Interviewer: A phenylalanine sits among the glutamates of a largely helical site on our target, a DUF5615 domain-containing protein from the Patescibacteria group.

The target's sequence is: MIKFLADENIAFRVIETLREEKFNVLSIYEEKLSGLSDEKILRMAQRQKRIILTHDKDFGNLIHQPHQLHSGIILLRLKNQSPQNVINHLIPFLKKIKLDKIKNRLVVFQEGRIRII

The starting binder, a nanobody, is: DVQLVESGGGLVQPGGSLRLSCAASGFTDNTGTMGWFRQAPGKEREFIGTITLRNGFTWYAVSEKGRFTISRDNSKNTLYLQMNSLRPEDTAVYYCARRDYSNDKGGFNYWGQGTLVTVSS

Numbering runs sequentially along each chain, without an antibody scheme, so that phenylalanine is target Phe12. How certain is what follows?

Designer: All structures and outcomes here are computed predictions, plausible but unverified by measurement. Each mutant of the binder is built on, and compared with, the best design so far, called the reference.

Interviewer: Do Arg99Phe and Asp104Asn, both in CDR3, make a better binder?

Designer: No, a far worse one is predicted. In the reference, Arg99 lies against target Phe12 and forms salt bridges with target Glu16 and Glu30, while Asp104 touches target Pro83. The mutant has no reliable placement. Removing a positive charge between glutamates is a plausible cause, though Asn104 may contribute.

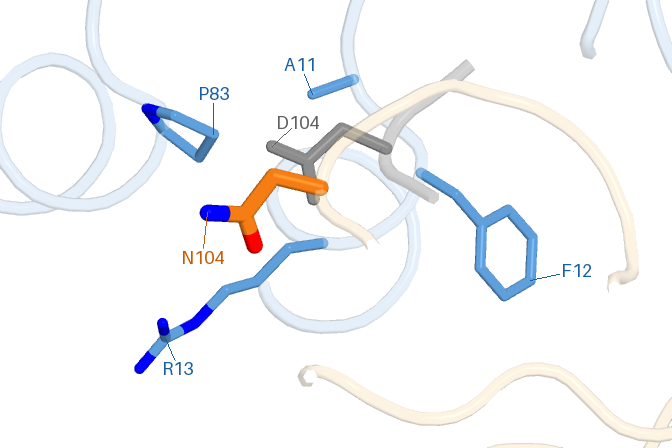
Asp104Asn near target Phe12, Arg13 and Pro83, with the old side chain gray, the new one orange and target residues blue. The close-ups each come from a single predicted structure, whose polar contacts are dashed; the discussion ignores those that don't recur across predictions.

Interviewer: I need a binder at least as good as the reference. Does Trp59Tyr with Tyr101Asp clear that bar?

Designer: Yes, it is predicted to roughly match it, so the reference stays. In CDR2, Tyr59 covers target Arg19, Asn24 and Val25 as tryptophan does. In CDR3, Asp101 gives up tyrosine's contact with target Arg13 and sits near the like-charged target Glu16, with no evident net cost.

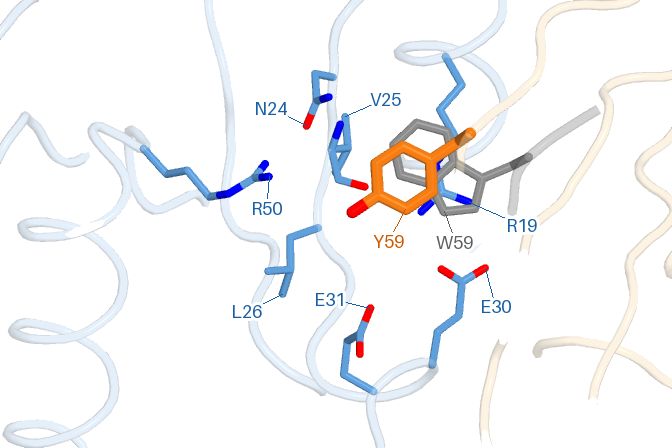
Trp59Tyr beside target Arg19, Asn24 and Val25.

Interviewer: If we swap in Thr33Arg and Arg99Ser, does the binder hold on any differently?

Designer: Yes, its predicted hold is far weaker. Thr33, in CDR1, normally hydrogen-bonds to target Glu16, which also pairs with Arg99. With both replaced, no convincing complex emerges, suggesting that an arginine at 33 cannot stand in for the one at 99.

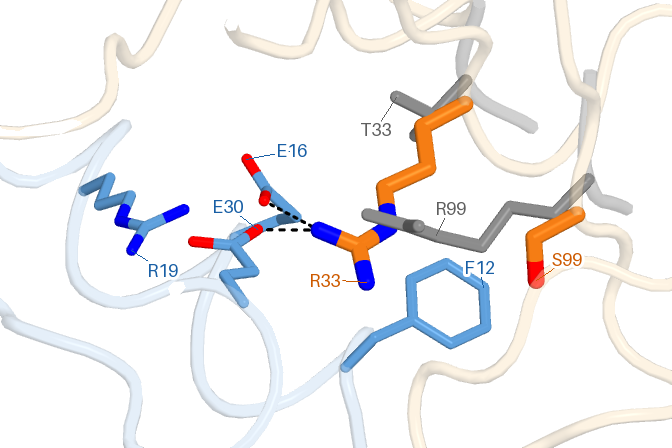
Thr33Arg and Arg99Ser with target Phe12, Glu16 and Glu30.

Interviewer: Do Phe57Ser and Gly106Asp reduce binding?

Designer: No, they greatly increase predicted binding, and this mutant becomes the reference. In CDR2, Ser57 keeps phenylalanine's contact with target Glu20 but leaves target Arg19. In CDR3, where glycine only grazes the target, Asp106 rests against target Ala11 and Phe12 and hydrogen-bonds to the latter's backbone. Binder Arg54 and Asn55 also engage target Glu20 more closely. A smaller residue may let CDR2 settle, or the new bond may anchor CDR3.

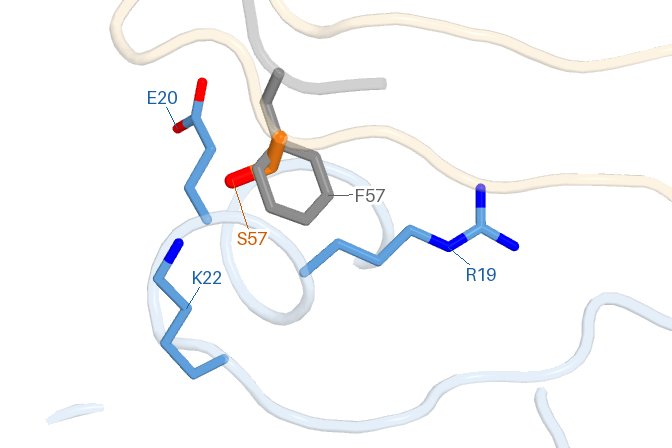
Phe57Ser beside target Arg19, Glu20 and Lys22.

Interviewer: Do Gly32Lys and Arg99Trp improve the binder?

Designer: No, it is predicted to be far worse, with no settled position on the target. Gly32, in CDR1, has no steady contact to lose. Tryptophan at 99 could conceivably cover target Phe12, but cannot replace arginine's salt bridge to target Glu16.

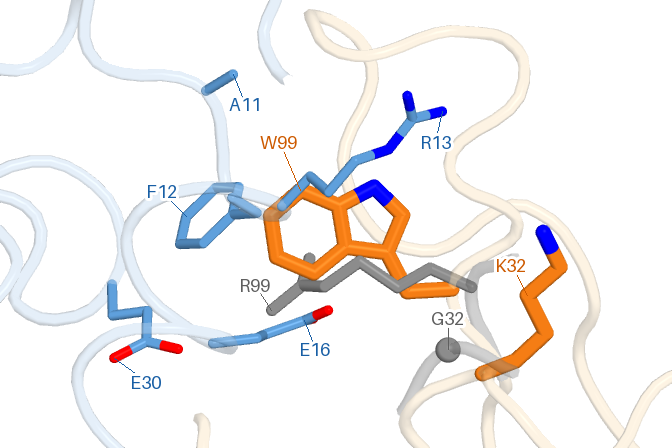
Arg99Trp and Gly32Lys, laid onto the reference's pose, near target Phe12, Glu16 and Glu30.

Interviewer: Is Arg54Ala with Trp59Leu at least as good as the reference?

Designer: No, it falls far short in the prediction. Arg54, in CDR2, bridges to target Glu20 and Glu21, while Trp59 spans target Arg19 and the strand from Asn24 to Leu26. Alanine has no charge and leucine offers less surface, and either loss could explain why no dependable arrangement appears.

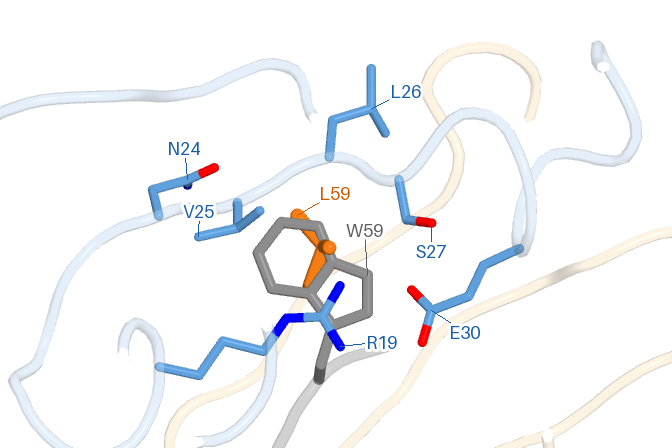
Trp59Leu with target Arg19, Asn24, Val25 and Leu26.

Interviewer: Does the grip change with Arg54Lys and Tyr101Val?

Designer: Yes, it is expected to weaken. Lys54 still touches target Glu20 but makes none of arginine's salt bridges. Val101 stays against target Arg13 but lacks tyrosine's hydrogen bond to target Glu16. Since aspartate at 101 appears tolerable, I suspect the lysine, which has arginine's charge without its broad, forked tip.

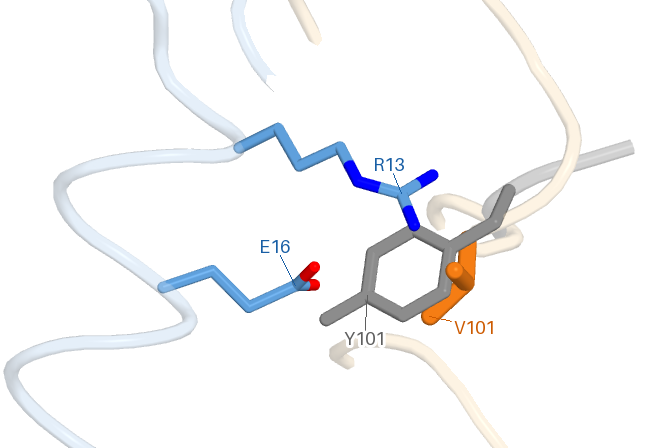
Tyr101Val near target Arg13 and Glu16, with the old binder laid onto the new pose.

Interviewer: Do Thr52Ala and Arg54Tyr weaken binding?

Designer: Yes, predicted binding drops sharply. Both original CDR2 residues hold target Glu20, Thr52 by a hydrogen bond and Arg54 by a salt bridge. The mutant cannot be placed with confidence, perhaps because that glutamate loses a hydroxyl and a countercharge together.

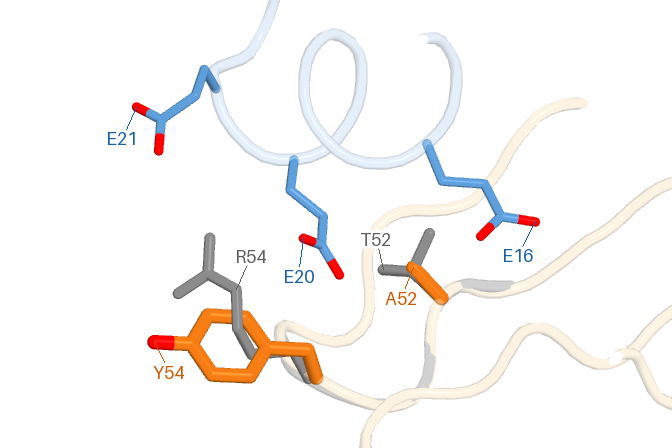
Arg54Tyr and Thr52Ala, laid onto the reference's pose, near target Glu16, Glu20 and Glu21.

Interviewer: Is the binder better with Arg99Leu and Asp106Asn?

Designer: No, it is computed to be far worse, and its placement is unresolved. Asparagine could in principle keep aspartate's hydrogen bond to the backbone of target Phe12, whereas leucine cannot pair with target Glu16. That points toward position 99 without isolating it.

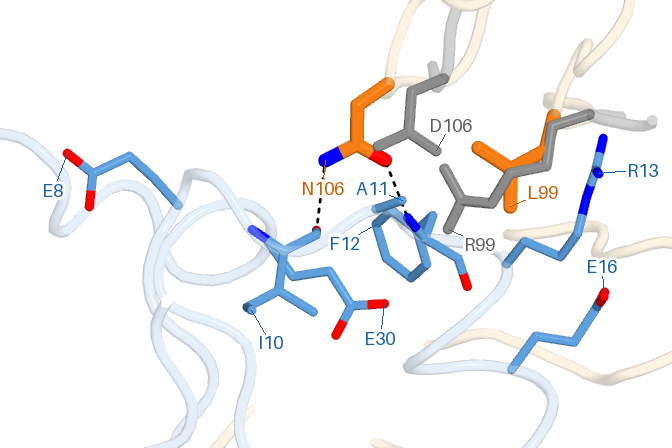
Asp106Asn and Arg99Leu with target Ala11, Phe12 and Glu16.

Interviewer: Does Thr33Arg with Asn55His measure up to the reference?

Designer: No, the prediction puts it far below, without a credible complex. Thr33 hydrogen-bonds to target Glu16, and Asn55, in CDR2, to the backbone of target Glu20. Both replacements are bulkier and may crowd that helix, however attractive an arginine near a glutamate sounds.

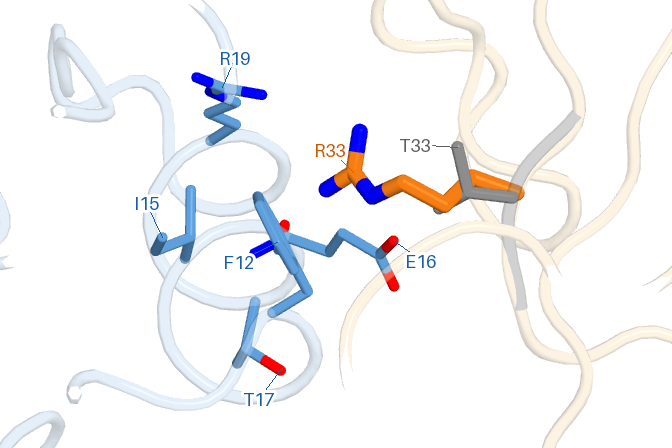
Thr33Arg, laid onto the reference's pose, near target Phe12, Glu16 and Arg19.

Interviewer: With Arg99Ser and Asp106Gly swapped in, does it hold on differently?

Designer: Yes, it is predicted to hold far less well, and finds no clear seat. Serine has neither the reach to cover target Phe12 as Arg99 does nor the charge for target Glu16. Glycine also removes the side chain that meets target Ala11 and Phe12, so the two effects cannot be separated.

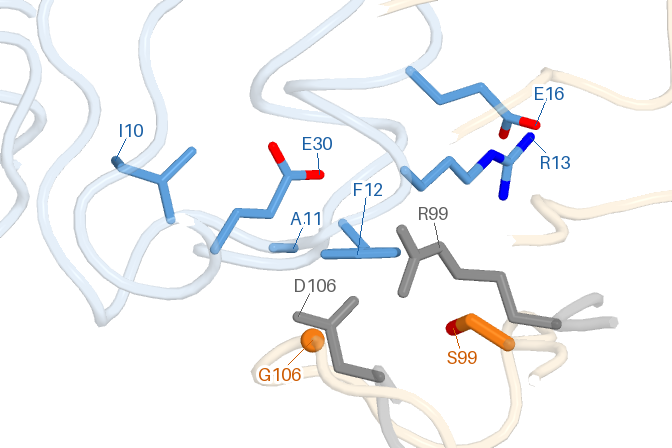
Arg99Ser and Asp106Gly with target Ala11, Phe12 and Glu16.

Interviewer: Do Arg54His and Arg99Gly reduce binding?

Designer: Yes, predicted binding falls steeply, leaving no trustworthy arrangement. These arginines supply the salt bridges to target Glu16, Glu20 and Glu21. Histidine is shorter and mostly neutral, and glycine has no side chain, so that acidic stretch probably goes uncompensated.

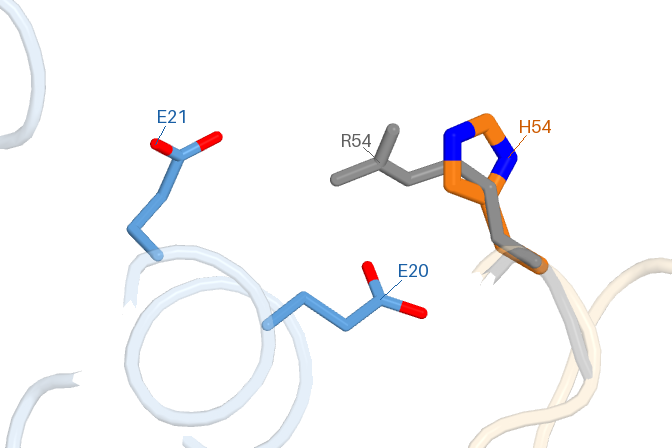
Arg54His, laid onto the reference's pose, beside target Glu20 and Glu21.

Interviewer: Do Gly32Ser and Asp106Glu make a better binder?

Designer: Yes, they are predicted to, and both carry forward into the new reference. Ser32, like glycine, has no lasting target contact. Glu106 keeps the contact with target Ala11 and the bond to the backbone of target Phe12, but no longer packs against that phenylalanine. Binder Arg99 now also leans on target Glu16. These small shifts don't clearly explain the gain.

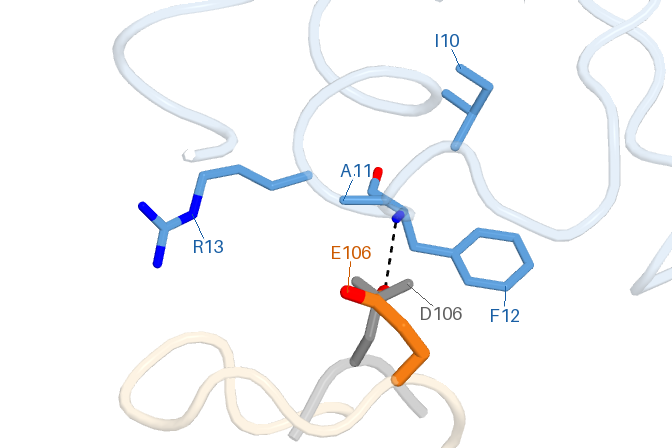
Asp106Glu beside target Ala11, Phe12 and Arg13.

Interviewer: Does Arg54Lys with Trp59Thr clear the new bar?

Designer: No, it is predicted to fall far short. Lys54 again touches target Glu20 without a salt bridge. Thr59 hydrogen-bonds to target Arg19 but gives up tryptophan's coverage of target Asn24 to Leu26. The binder shifts, and its Thr52 loses the bond to target Glu20. A small polar group seems a poor exchange for a broad ring.

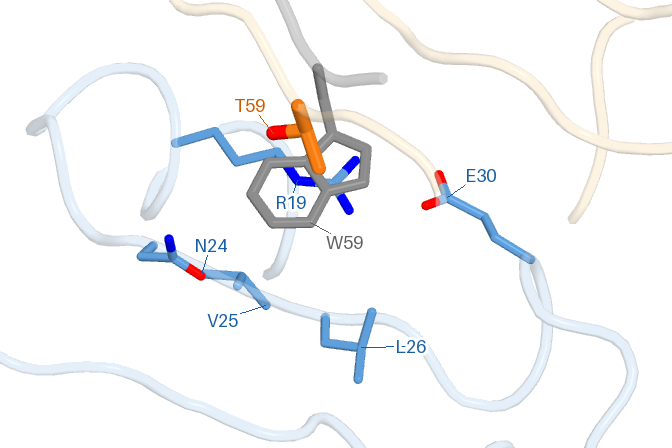
Trp59Thr with target Arg19, Asn24, Val25 and Leu26.

Interviewer: If we swap in Thr33Ala and Glu106Gly, does the hold change?

Designer: Yes, the modelled hold improves, and this becomes the reference. Ala33 loses threonine's hydrogen bond and only brushes target Glu16, while Gly106 scarcely reaches target Phe12. However, the backbone of binder Lys105 now bonds to the backbone of target Phe12, replacing the bond from Glu106. Glycine's flexibility may permit that, though alanine could also account for the gain.

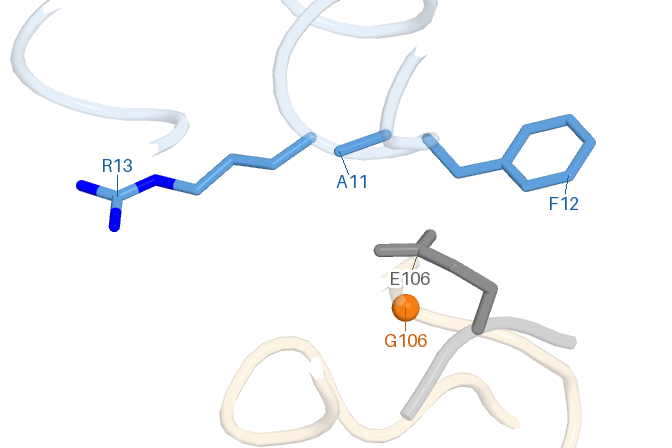
Glu106Gly beside target Ala11, Phe12 and Arg13.

Interviewer: Do Trp59Ser and Arg99His cost any binding?

Designer: Yes, the predicted loss is large, with no well-defined complex. Serine is probably too small to cover the target strand beneath Trp59, and histidine is unlikely to span target Glu16 and Glu30 as Arg99 does in this reference.

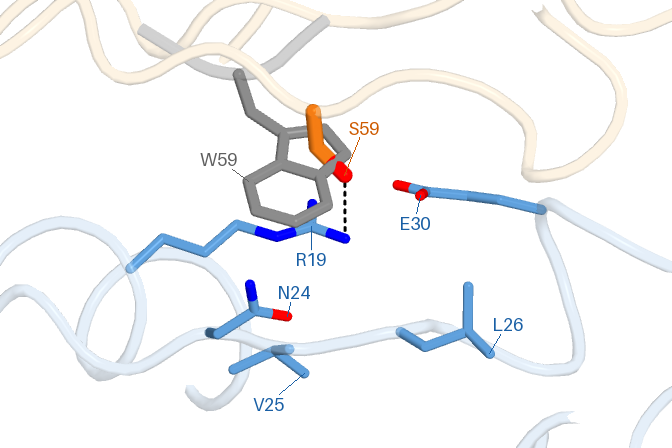
Trp59Ser with target Arg19, Asn24, Val25 and Leu26.

Interviewer: Are Ala33Arg and Lys105Tyr an improvement?

Designer: No, the mutant is predicted to be far worse, and where it sits is uncertain. Besides its backbone bond, Lys105 touches and hydrogen-bonds to target Asn9, and a rigid ring may disturb that fit. Arginine may also be too large for the place alanine occupies beside target Glu16.

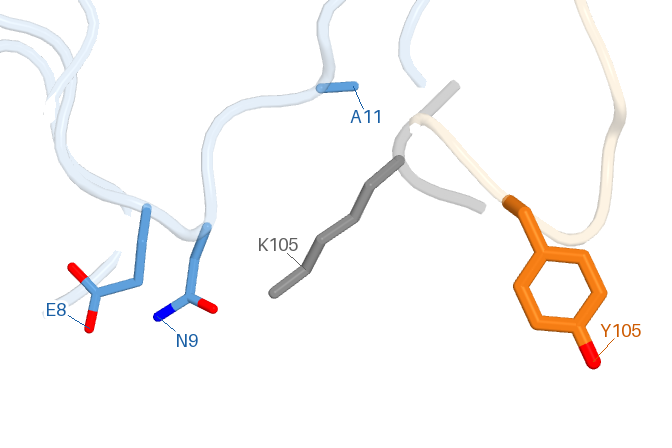
Lys105Tyr, laid onto the reference's pose, near target Glu8, Asn9 and Ala11.

Interviewer: Does Arg54His with Trp59Tyr at least match the reference?

Designer: No, its predicted binding is far poorer. His54 touches target Glu20 without the salt bridge. Tyr59 keeps target Arg19 and Val25, bonding to the latter's backbone, but loses target Asn24 and Leu26. Binder Tyr101 also lets go of target Arg13 and Glu16. Tyrosine at 59 seems tolerated in the starting design, so histidine is the likelier cause.

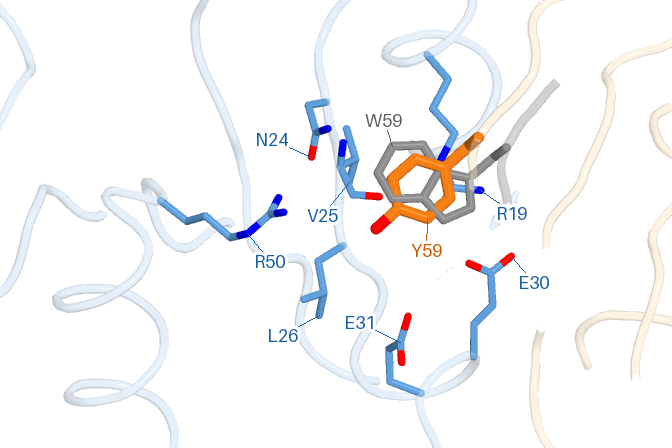
Trp59Tyr with target Arg19, Asn24, Val25 and Leu26.

Interviewer: Which design comes out best overall?

Designer: The one carrying Gly32Ser, Thr33Ala and Phe57Ser, with position 106 back at glycine. It is predicted to bind far better than the start, with a confidently modelled interface.

Its sequence is: DVQLVESGGGLVQPGGSLRLSCAASGFTDNTSAMGWFRQAPGKEREFIGTITLRNGSTWYAVSEKGRFTISRDNSKNTLYLQMNSLRPEDTAVYYCARRDYSNDKGGFNYWGQGTLVTVSS

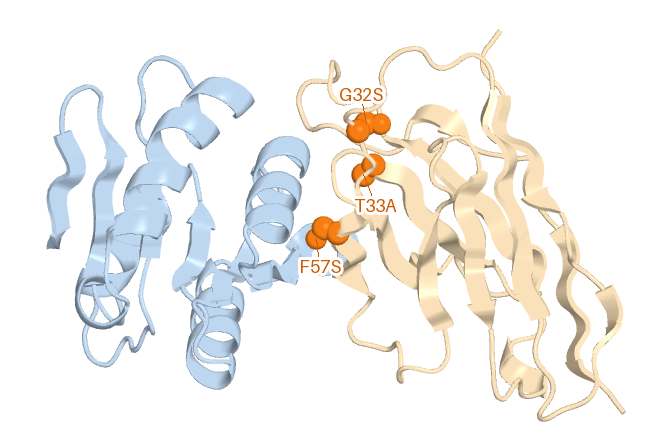
The whole final complex, with the target pale blue, the binder pale orange and side chains that differ from the start as orange spheres.

Interviewer: So what does this target want from a binder?

Designer: The predictions favor arginines facing its glutamates: binder Arg99 against target Phe12, bridging to target Glu16 and Glu30, and binder Arg54 on target Glu20, supported by the hydroxyl of binder Thr52. They also favor a broad aromatic at 59, preferably tryptophan, over target Arg19 and the neighbouring strand. Around that core, binder Lys105 meets target Asn9 and the backbone of target Phe12, binder Tyr101 meets target Arg13 and Glu16, and framework residues cover target Glu30 to Lys32.

Small residues are favored at binder positions 32, 33 and 57, and 106 needs no acid when the neighbouring backbone supplies the hydrogen bond. The predictions argue against replacing either arginine, even with lysine at 54, against losing the ring at 59, and against arginine at 33. Because the substitutions come in pairs, each of these preferences is an inference from the pattern across mutants.